User: A lone arginine stands out in a loop at this site, among prolines, glycines and hydrophobic side chains. The target is a Bet v I/Major latex protein domain-containing protein from Aristolochia, and the design is an 84-residue minibinder.

Target: MRGKKISEIDVAFPASVVWDVYSTRKLSEVVKTIPNFRGKQEVIGDGGVGTIISGELPPGGPYGAYREKWVTIDHENRVKETDTIEGGVLDVGFVFYRLRFEIAEEGPNASRIKTIIMYEIKDEFAAGNEYIADQNLAQMETMARAVVKYLDDTNAAAAAAAAAPLPL

Starting binder: MFFSLEGRLEWQRRKLAAIAARMKKEGKDPSKEQASFKKVLKKAKELKKAIADGAPEEEVEKLMDEVLALFAELAALFEEYEAQ

Folding the sequences together gives this model.
Amino acid sequence: MRGKKISEIDVAFPASVVWDVYSTRKLSEVVKTIPNFRGKQEVIGDGGVGTIISGELPPGGPYGAYREKWVTIDHENRVKETDTIEGGVLDVGFVFYRLRFEIAEEGPNASRIKTIIMYEIKDEFAAGNEYIADQNLAQMETMARAVVKYLDDTNAAAAAAAAAPLPL
Amino acid sequence: MFFSLEGRLEWQRRKLAAIAARMKKEGKDPSKEQASFKKVLKKAKELKKAIADGAPEEEVEKLMDEVLALFAELAALFEEYEAQ
Repeated sequence: MRGKKISEIDVAFPASVVWDVYSTRKLSEVVKTIPNFRGKQEVIGDGGVGTIISGELPPGGPYGAYREKWVTIDHENRVKETDTIEGGVLDVGFVFYRLRFEIAEEGPNASRIKTIIMYEIKDEFAAGNEYIADQNLAQMETMARAVVKYLDDTNAAAAAAAAAPLPL
Repeated sequence: MFFSLEGRLEWQRRKLAAIAARMKKEGKDPSKEQASFKKVLKKAKELKKAIADGAPEEEVEKLMDEVLALFAELAALFEEYEAQ
């Protein structure tokens, strides 16, 4: 069985600023700021196409260890895609699992984060485990909100530095 | 991909339902597994309430540690049953 799940959120930041977080290792740093994140991630590679995220998760979920590969980084169209290549959802009946992020310009200070999960799951696992894609989509929305918070905090710090009084 | 508190709760709920049904067909008692999941639910509600009430970071971290320990406890019961 093949499926697709989509989420969109509007954010009050330029698309280039949001894209800089999604297209680089900064995204992994943002994930670590999510409250109650208790996983481990290792970034293997130079941060371009072919980069591997090797991760471990706490017990109590459907899987514990996974690897994801960065298969697309399209700076012109602001598109990033990652594939689960080992473990993770592949341990629970999925045979294909791709995250796609599209960062669309909605104005000079506004953008839209579109998250797409494209997947194939073995028919015998679909009734029991397809819902995992819905939960992962919701978690990608949590990550998107963490990106917005990171940008707000960074923007506030820059504004505070610019407004600092001169000595004397 | 990382997995949320709600995602882990739903996974364990579904897993418990399946295991309890199999145990009952085998004449086995799922009470220990069911009691363990009730502890998970109670602690998860306490954590969610603490977050909603703006509790100190230390309290939220402690409650999260307790939730994860209970997740591990129930997962171990599932593994023990399935190893038989």

How do they meet?

Reply: All structures and binding effects here are predicted by computation, not measured. The binder's N-terminal loop lies among the target's hydrophobic residues, helix 1 runs past the target's Gly61 and Tyr131, and helix 3 faces that arginine, Arg38. Each candidate is compared with the parent sequence, the highest-ranking design up to that point.

User: What does E10S/F71Y do, in binder helices 1 and 3?

Reply: The pair is computed to be unfavorable. Glu10 rests against the target's Tyr131, whereas Ser10 hydrogen-bonds to Gln135. Phe71 lies against the target's Gly60, but Tyr71 only grazes that loop. Lost packing may outweigh the new bond, though neither substitution is tested alone.

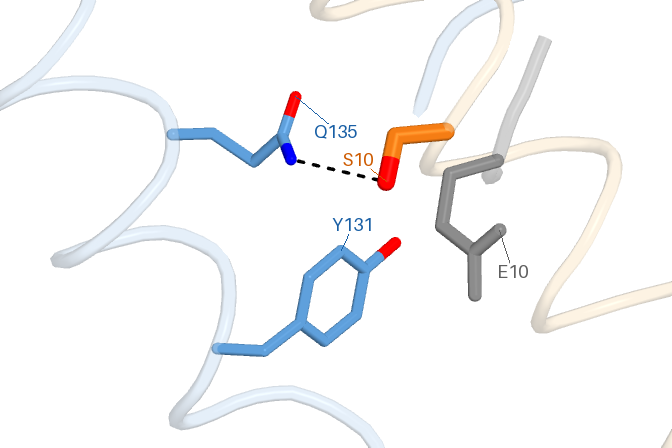
E10S near the target's Tyr131 and Gln135, with the old side chain gray, the new one orange and target residues blue. These views use one predicted model apiece and draw its polar contacts as dashes; some don't hold up in repeat predictions, and the text doesn't count them.

User: And F2I, in the N-terminal loop?

Reply: It is predicted to be harmless, without earning a place in the parent sequence. Phe2 reaches the target's Val31, Ile34, Phe37, Gln139 and Met140, while Ile2 retains only Val31 and Gln139. A smaller hydrophobic side chain apparently suffices.

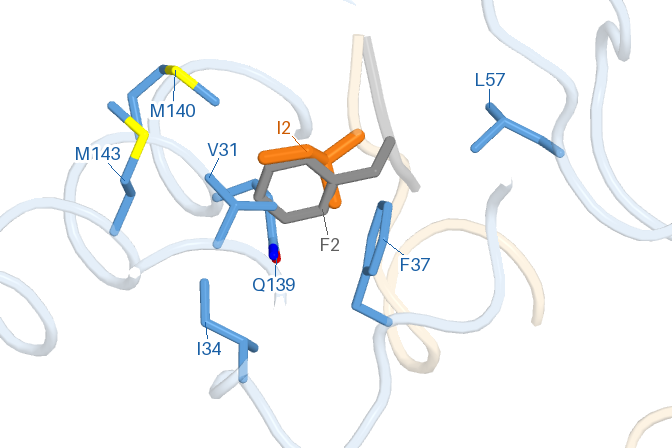
F2I among the target's Val31, Ile34, Phe37, Gln139 and Met140.

User: What about Q12K/E61K, in helices 1 and 3?

Reply: The predicted effect is strongly negative, and the candidate cannot be placed reliably on the target. In the parent sequence, Gln12 skims the target's Gly60, and Glu61 forms a salt bridge and a backbone hydrogen bond with Arg38. Lys61 might repel that arginine, but Lys12 could also contribute.

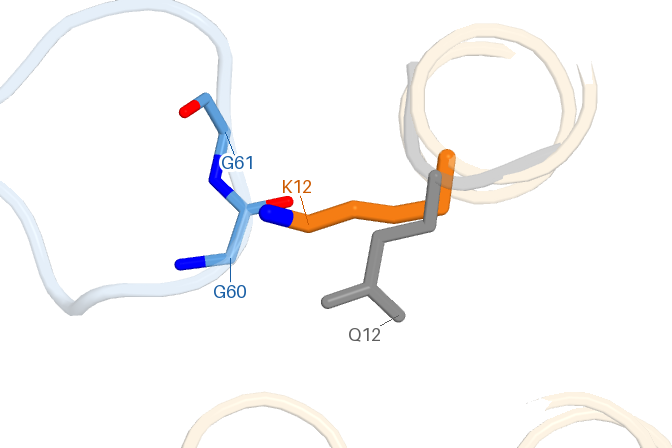
Q12K overlaid on the parent's pose, near the target's Gly60 and Gly61.

User: How does M64L/D65E fare in helix 3?

Reply: The ranking is essentially unchanged, so the parent sequence stays. Leu64 covers the target's Asn36 and Arg38 as Met64 does. Glu65 loses Asp65's salt bridge to Arg38, which suggests that this bridge is dispensable here.

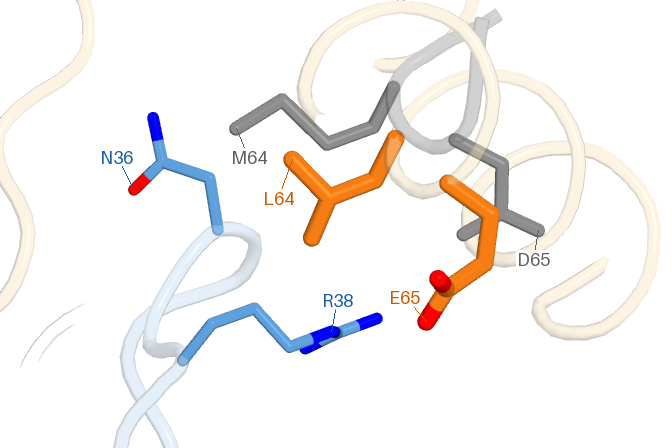
M64L/D65E beside the target's Asn36 and Arg38.

User: What about G7P, early in helix 1?

Reply: It is computed to be neutral and is not kept. Pro7 sits against the target's Gln135, which Gly7 hardly reaches. The binder's first two residues gain backbone hydrogen bonds, but Trp11 loses its bond to the target's Gly61, so the changes may cancel.

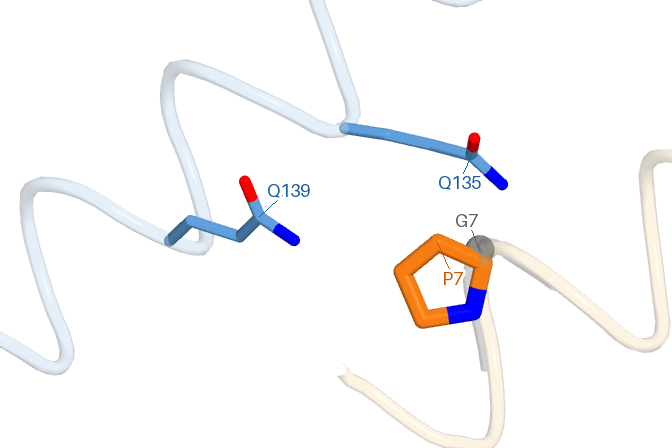
G7P near the target's Gln135 and Gln139.

User: And R8T, next door?

Reply: The modelled interface improves greatly, and this candidate becomes the parent sequence. Arg8 lies against the target's Pro58 and Gly61, whereas Thr8 just brushes Gly60 and Gly61. Meanwhile, the binder's Met1 and Phe2 gain backbone hydrogen bonds to Gln41 and Gln139, and Phe2 reaches Met143. G7P gains the same bonds without benefit, so they cannot be the whole explanation. Removing a long, positive side chain may let the binder settle more comfortably against the loop.

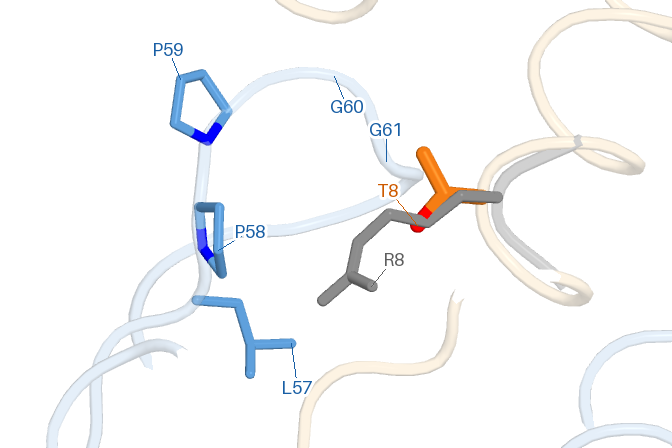
R8T beside the target's loop from Leu57 to Gly61.

User: What comes of V60F/D65Q in helix 3?

Reply: This candidate ranks level with the parent sequence and is set aside. Val60 is only marginally in contact with the target's Asn36, while Phe60 leans on Pro35. Gln65 gives up the salt bridge to Arg38. The two could offset each other, or both could matter little.

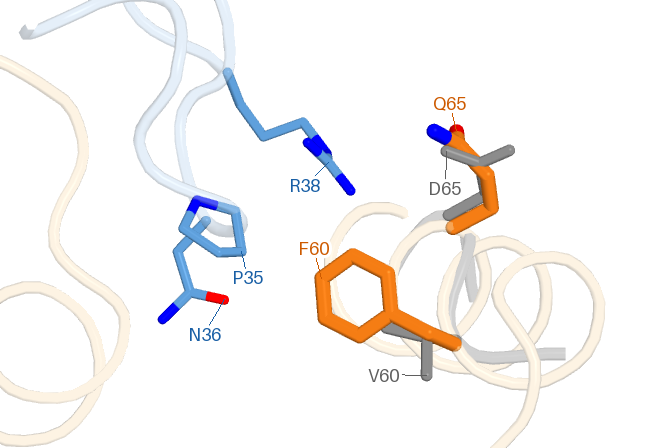
V60F/D65Q with the target's Pro35, Asn36 and Arg38.

User: And A72K, further along that helix?

Reply: The predicted effect is negligible, so Ala72 stays. Lysine's longer chain makes fuller contact with the target's Pro59, but extra contact at this edge appears to add little.

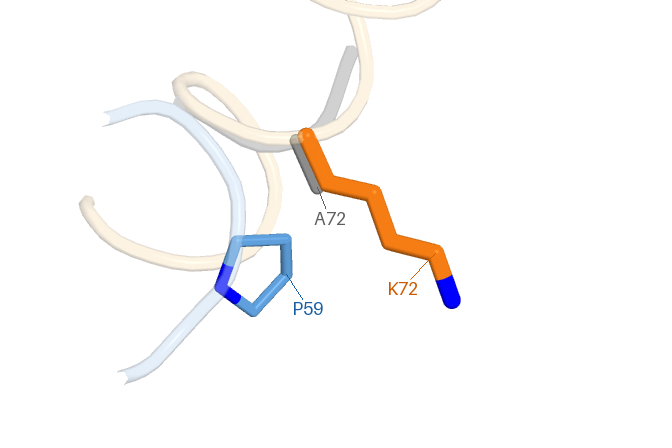
A72K next to the target's Pro59.

User: What does F3M do in the N-terminal loop?

Reply: It is predicted to be harmful. In the current parent sequence, Phe3 lies against the target's Arg38 and Pro58. Met3 goes to Pro62 and Tyr63 instead, and the binder's Met1 loses its hold on Gln41, Tyr63 and Tyr66. A flat ring probably suits the arginine and proline surfaces better than a flexible chain, helping to position the loop.

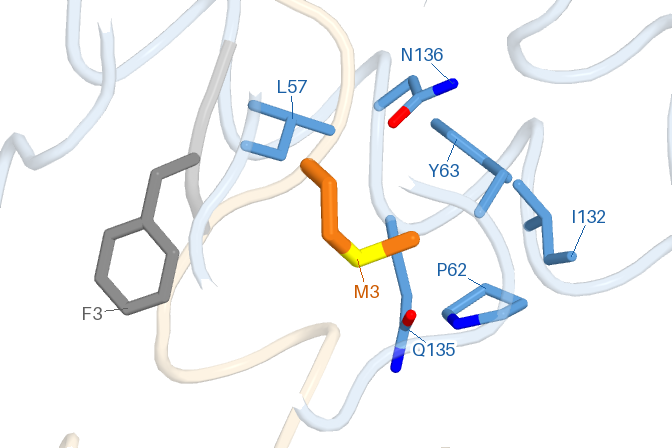
F3M with the old binder overlaid on the new pose, near the target's Leu57, Pro62 and Tyr63.

User: What about L68E/L74F in helix 3?

Reply: The candidate ranks higher, and both substitutions join Thr8 in the parent sequence. The binder's Glu68 keeps Leu68's contacts with the target's Arg38 and Pro58 and adds a salt bridge to Arg38. Position 74 stays off the interface with either side chain. Elsewhere, the binder's Ile51 gains contact with Pro35. The bridge is a plausible cause, but Phe74 could act through the binder's fold, and the two are not separated.

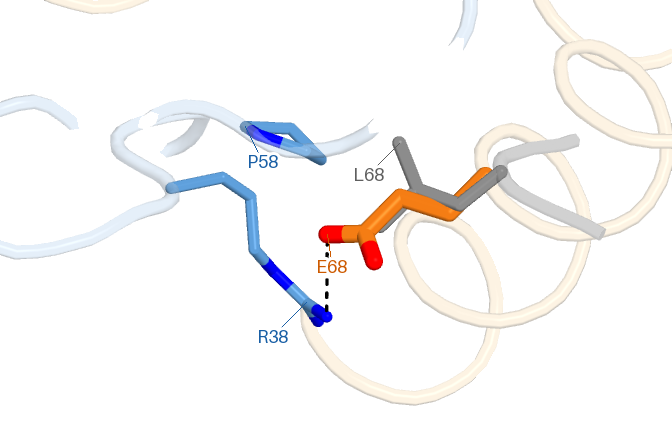
L68E with the target's Arg38 and Pro58.

User: How does F3I/A75L turn out, in the loop and helix 3?

Reply: The modelled interface deteriorates sharply. Ile3 leaves the target's Arg38 and Pro58 for Leu57, Pro62 and Tyr63, losing a backbone hydrogen bond to Gln139. Leu75 presses against Pro59 and Gly60, where Ala75 has only a glancing contact with Gly60. The shift at position 3 resembles F3M, although Leu75 may share the blame.

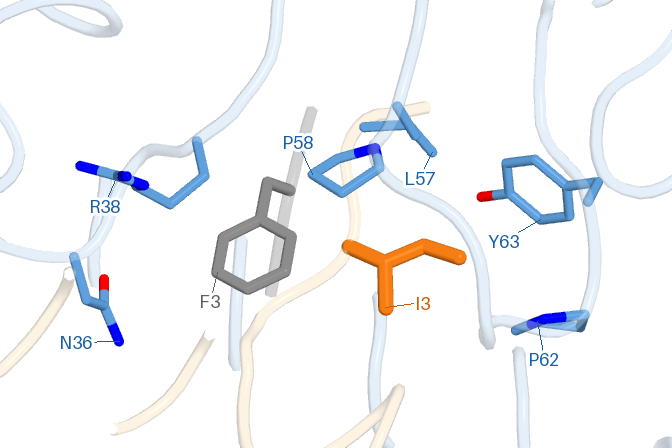
F3I with the target's Arg38, Leu57, Pro58, Pro62 and Tyr63.

User: And F2D?

Reply: It is computed to be highly unfavorable. Phe2 nestles among the target's Val31, Ile34, Phe37, Gln139, Met140 and Met143, while Asp2 merely grazes Phe37 and Gln139. The binder's Phe3 also comes away from Arg38 and Pro58. A carboxylate is presumably too costly to bury in this greasy pocket.

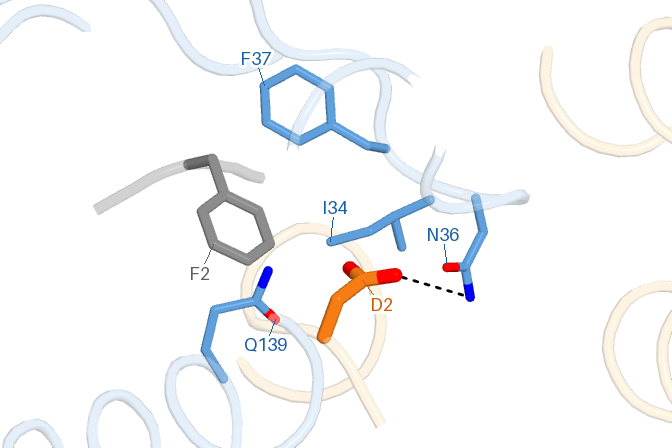
F2D with the old binder overlaid on the new pose, near the target's Ile34, Phe37 and Gln139.

User: What does L47F do in helix 2?

Reply: It ranks lower. Leu47 has no consistent contact with the target, whereas Phe47 reaches Asn36. However, the binder's Met64 loses Asn36 and Ile51 loses Pro35, so the ring may displace more useful contacts.

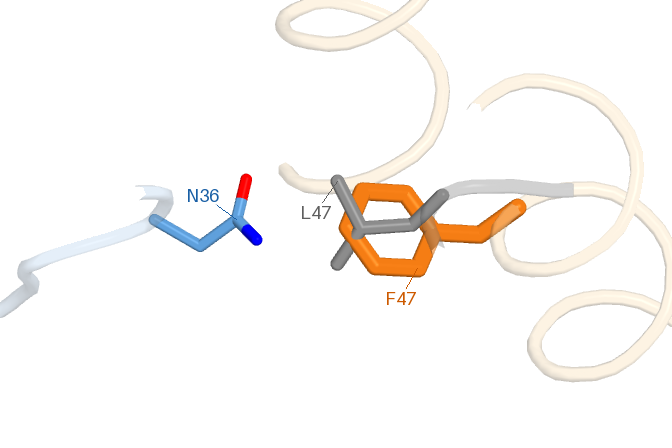
L47F beside the target's Asn36.

User: What about S4Q/E6H, where the loop meets helix 1?

Reply: The pair is predicted to be very harmful, with no dependable binding pose. In the parent sequence, Ser4 sits against the target's Gln139, and Glu6 lightly touches Gln135. Those contacts do not explain so large a drop or show which substitution causes it.

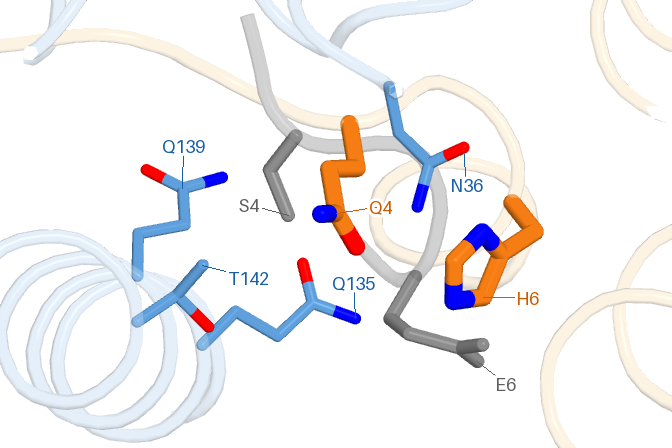
S4Q/E6H with the target's Asn36, Gln135, Gln139 and Thr142.

User: And F2S?

Reply: The predicted effect is severely negative. Ser2 abandons the pocket that Phe2 fills and hydrogen-bonds to the target's Tyr63, while the binder's Phe3 loses Arg38. With isoleucine tolerated and both aspartate and serine penalized, position 2 seems to need hydrophobic bulk.

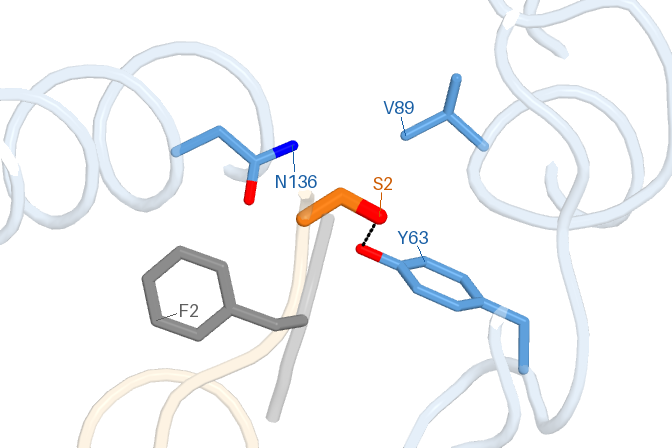
F2S with the old binder overlaid on the new pose, near the target's Tyr63, Val89 and Asn136.

User: How about M64D in helix 3?

Reply: This candidate ranks far lower. Asp64 forms a salt bridge with the target's Arg38, but gives up Met64's packing against Asn36 and Arg38. The binder's Phe2 and Phe3 also lose contacts. Since leucine is tolerated in M64L/D65E, nonpolar cover probably matters more here than another acid beside Glu61, Asp65 and Glu68.

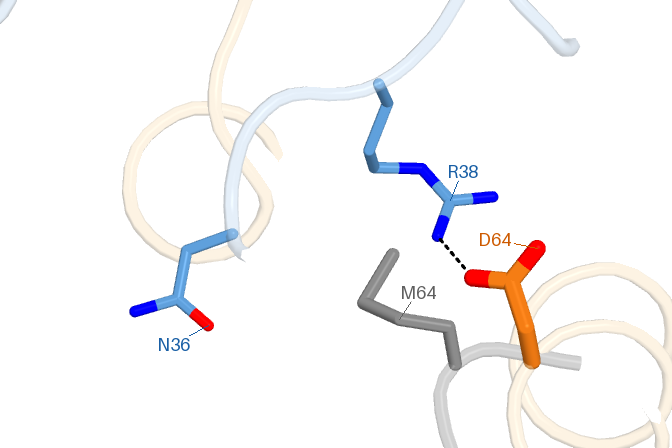
M64D with the target's Asn36 and Arg38.

User: And D65L?

Reply: The modelled interface deteriorates. Leu65 scarcely meets the target's Arg38, with which Asp65 forms a salt bridge, and the binder's Phe2, Glu10 and Ile51 lose contacts too. Glutamate and glutamine also lose the bridge without a net penalty, albeit in paired substitutions on earlier parents. The cost may therefore come from putting a hydrophobic side chain in a polar setting.

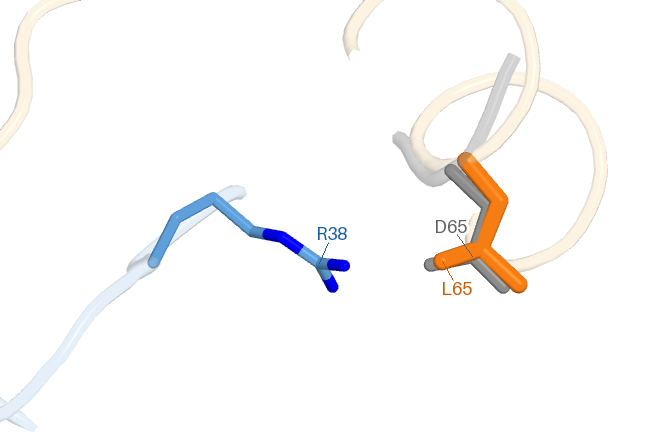
D65L next to the target's Arg38.

User: Which design comes out on top?

Reply: The one carrying R8T/L68E/L74F. It ranks far higher than the start and has a confidently predicted interface, though whether it really binds is unknown.

Final binder: MFFSLEGTLEWQRRKLAAIAARMKKEGKDPSKEQASFKKVLKKAKELKKAIADGAPEEEVEKLMDEVEALFAEFAALFEEYEAQ

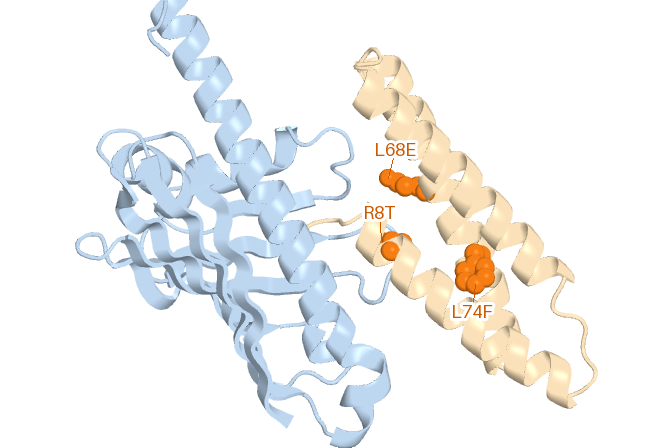
The final complex, with the target pale blue, the binder pale orange and the substituted side chains as orange spheres.

User: What does this target want from a binder?

Reply: The predictions favor a hydrophobic anchor at binder position 2, phenylalanine or isoleucine, in the pocket around the target's Val31, Phe37 and Met140. Beside it, they favor an aromatic ring at position 3 against Arg38 and Pro58. In helix 1, they prefer threonine to arginine at position 8, while Trp11 lies on the target's Gly61 and Pro62, and Glu10 and Arg14 meet its Tyr131.

The target's Arg38 appears best served by a mixture from the binder: a nonpolar side chain at 64, a polar one at 65, and glutamates at 61 and 68, although the evidence for those two comes from paired substitutions.

The predictions argue against small polar or acidic residues at 2, loss of the ring at 3, aspartate at 64, leucine at 65 and phenylalanine at 47. The pairs E10S/F71Y, Q12K/E61K and S4Q/E6H are also disfavored. Here a new salt bridge or hydrogen bond tends not to repay the packing it displaces.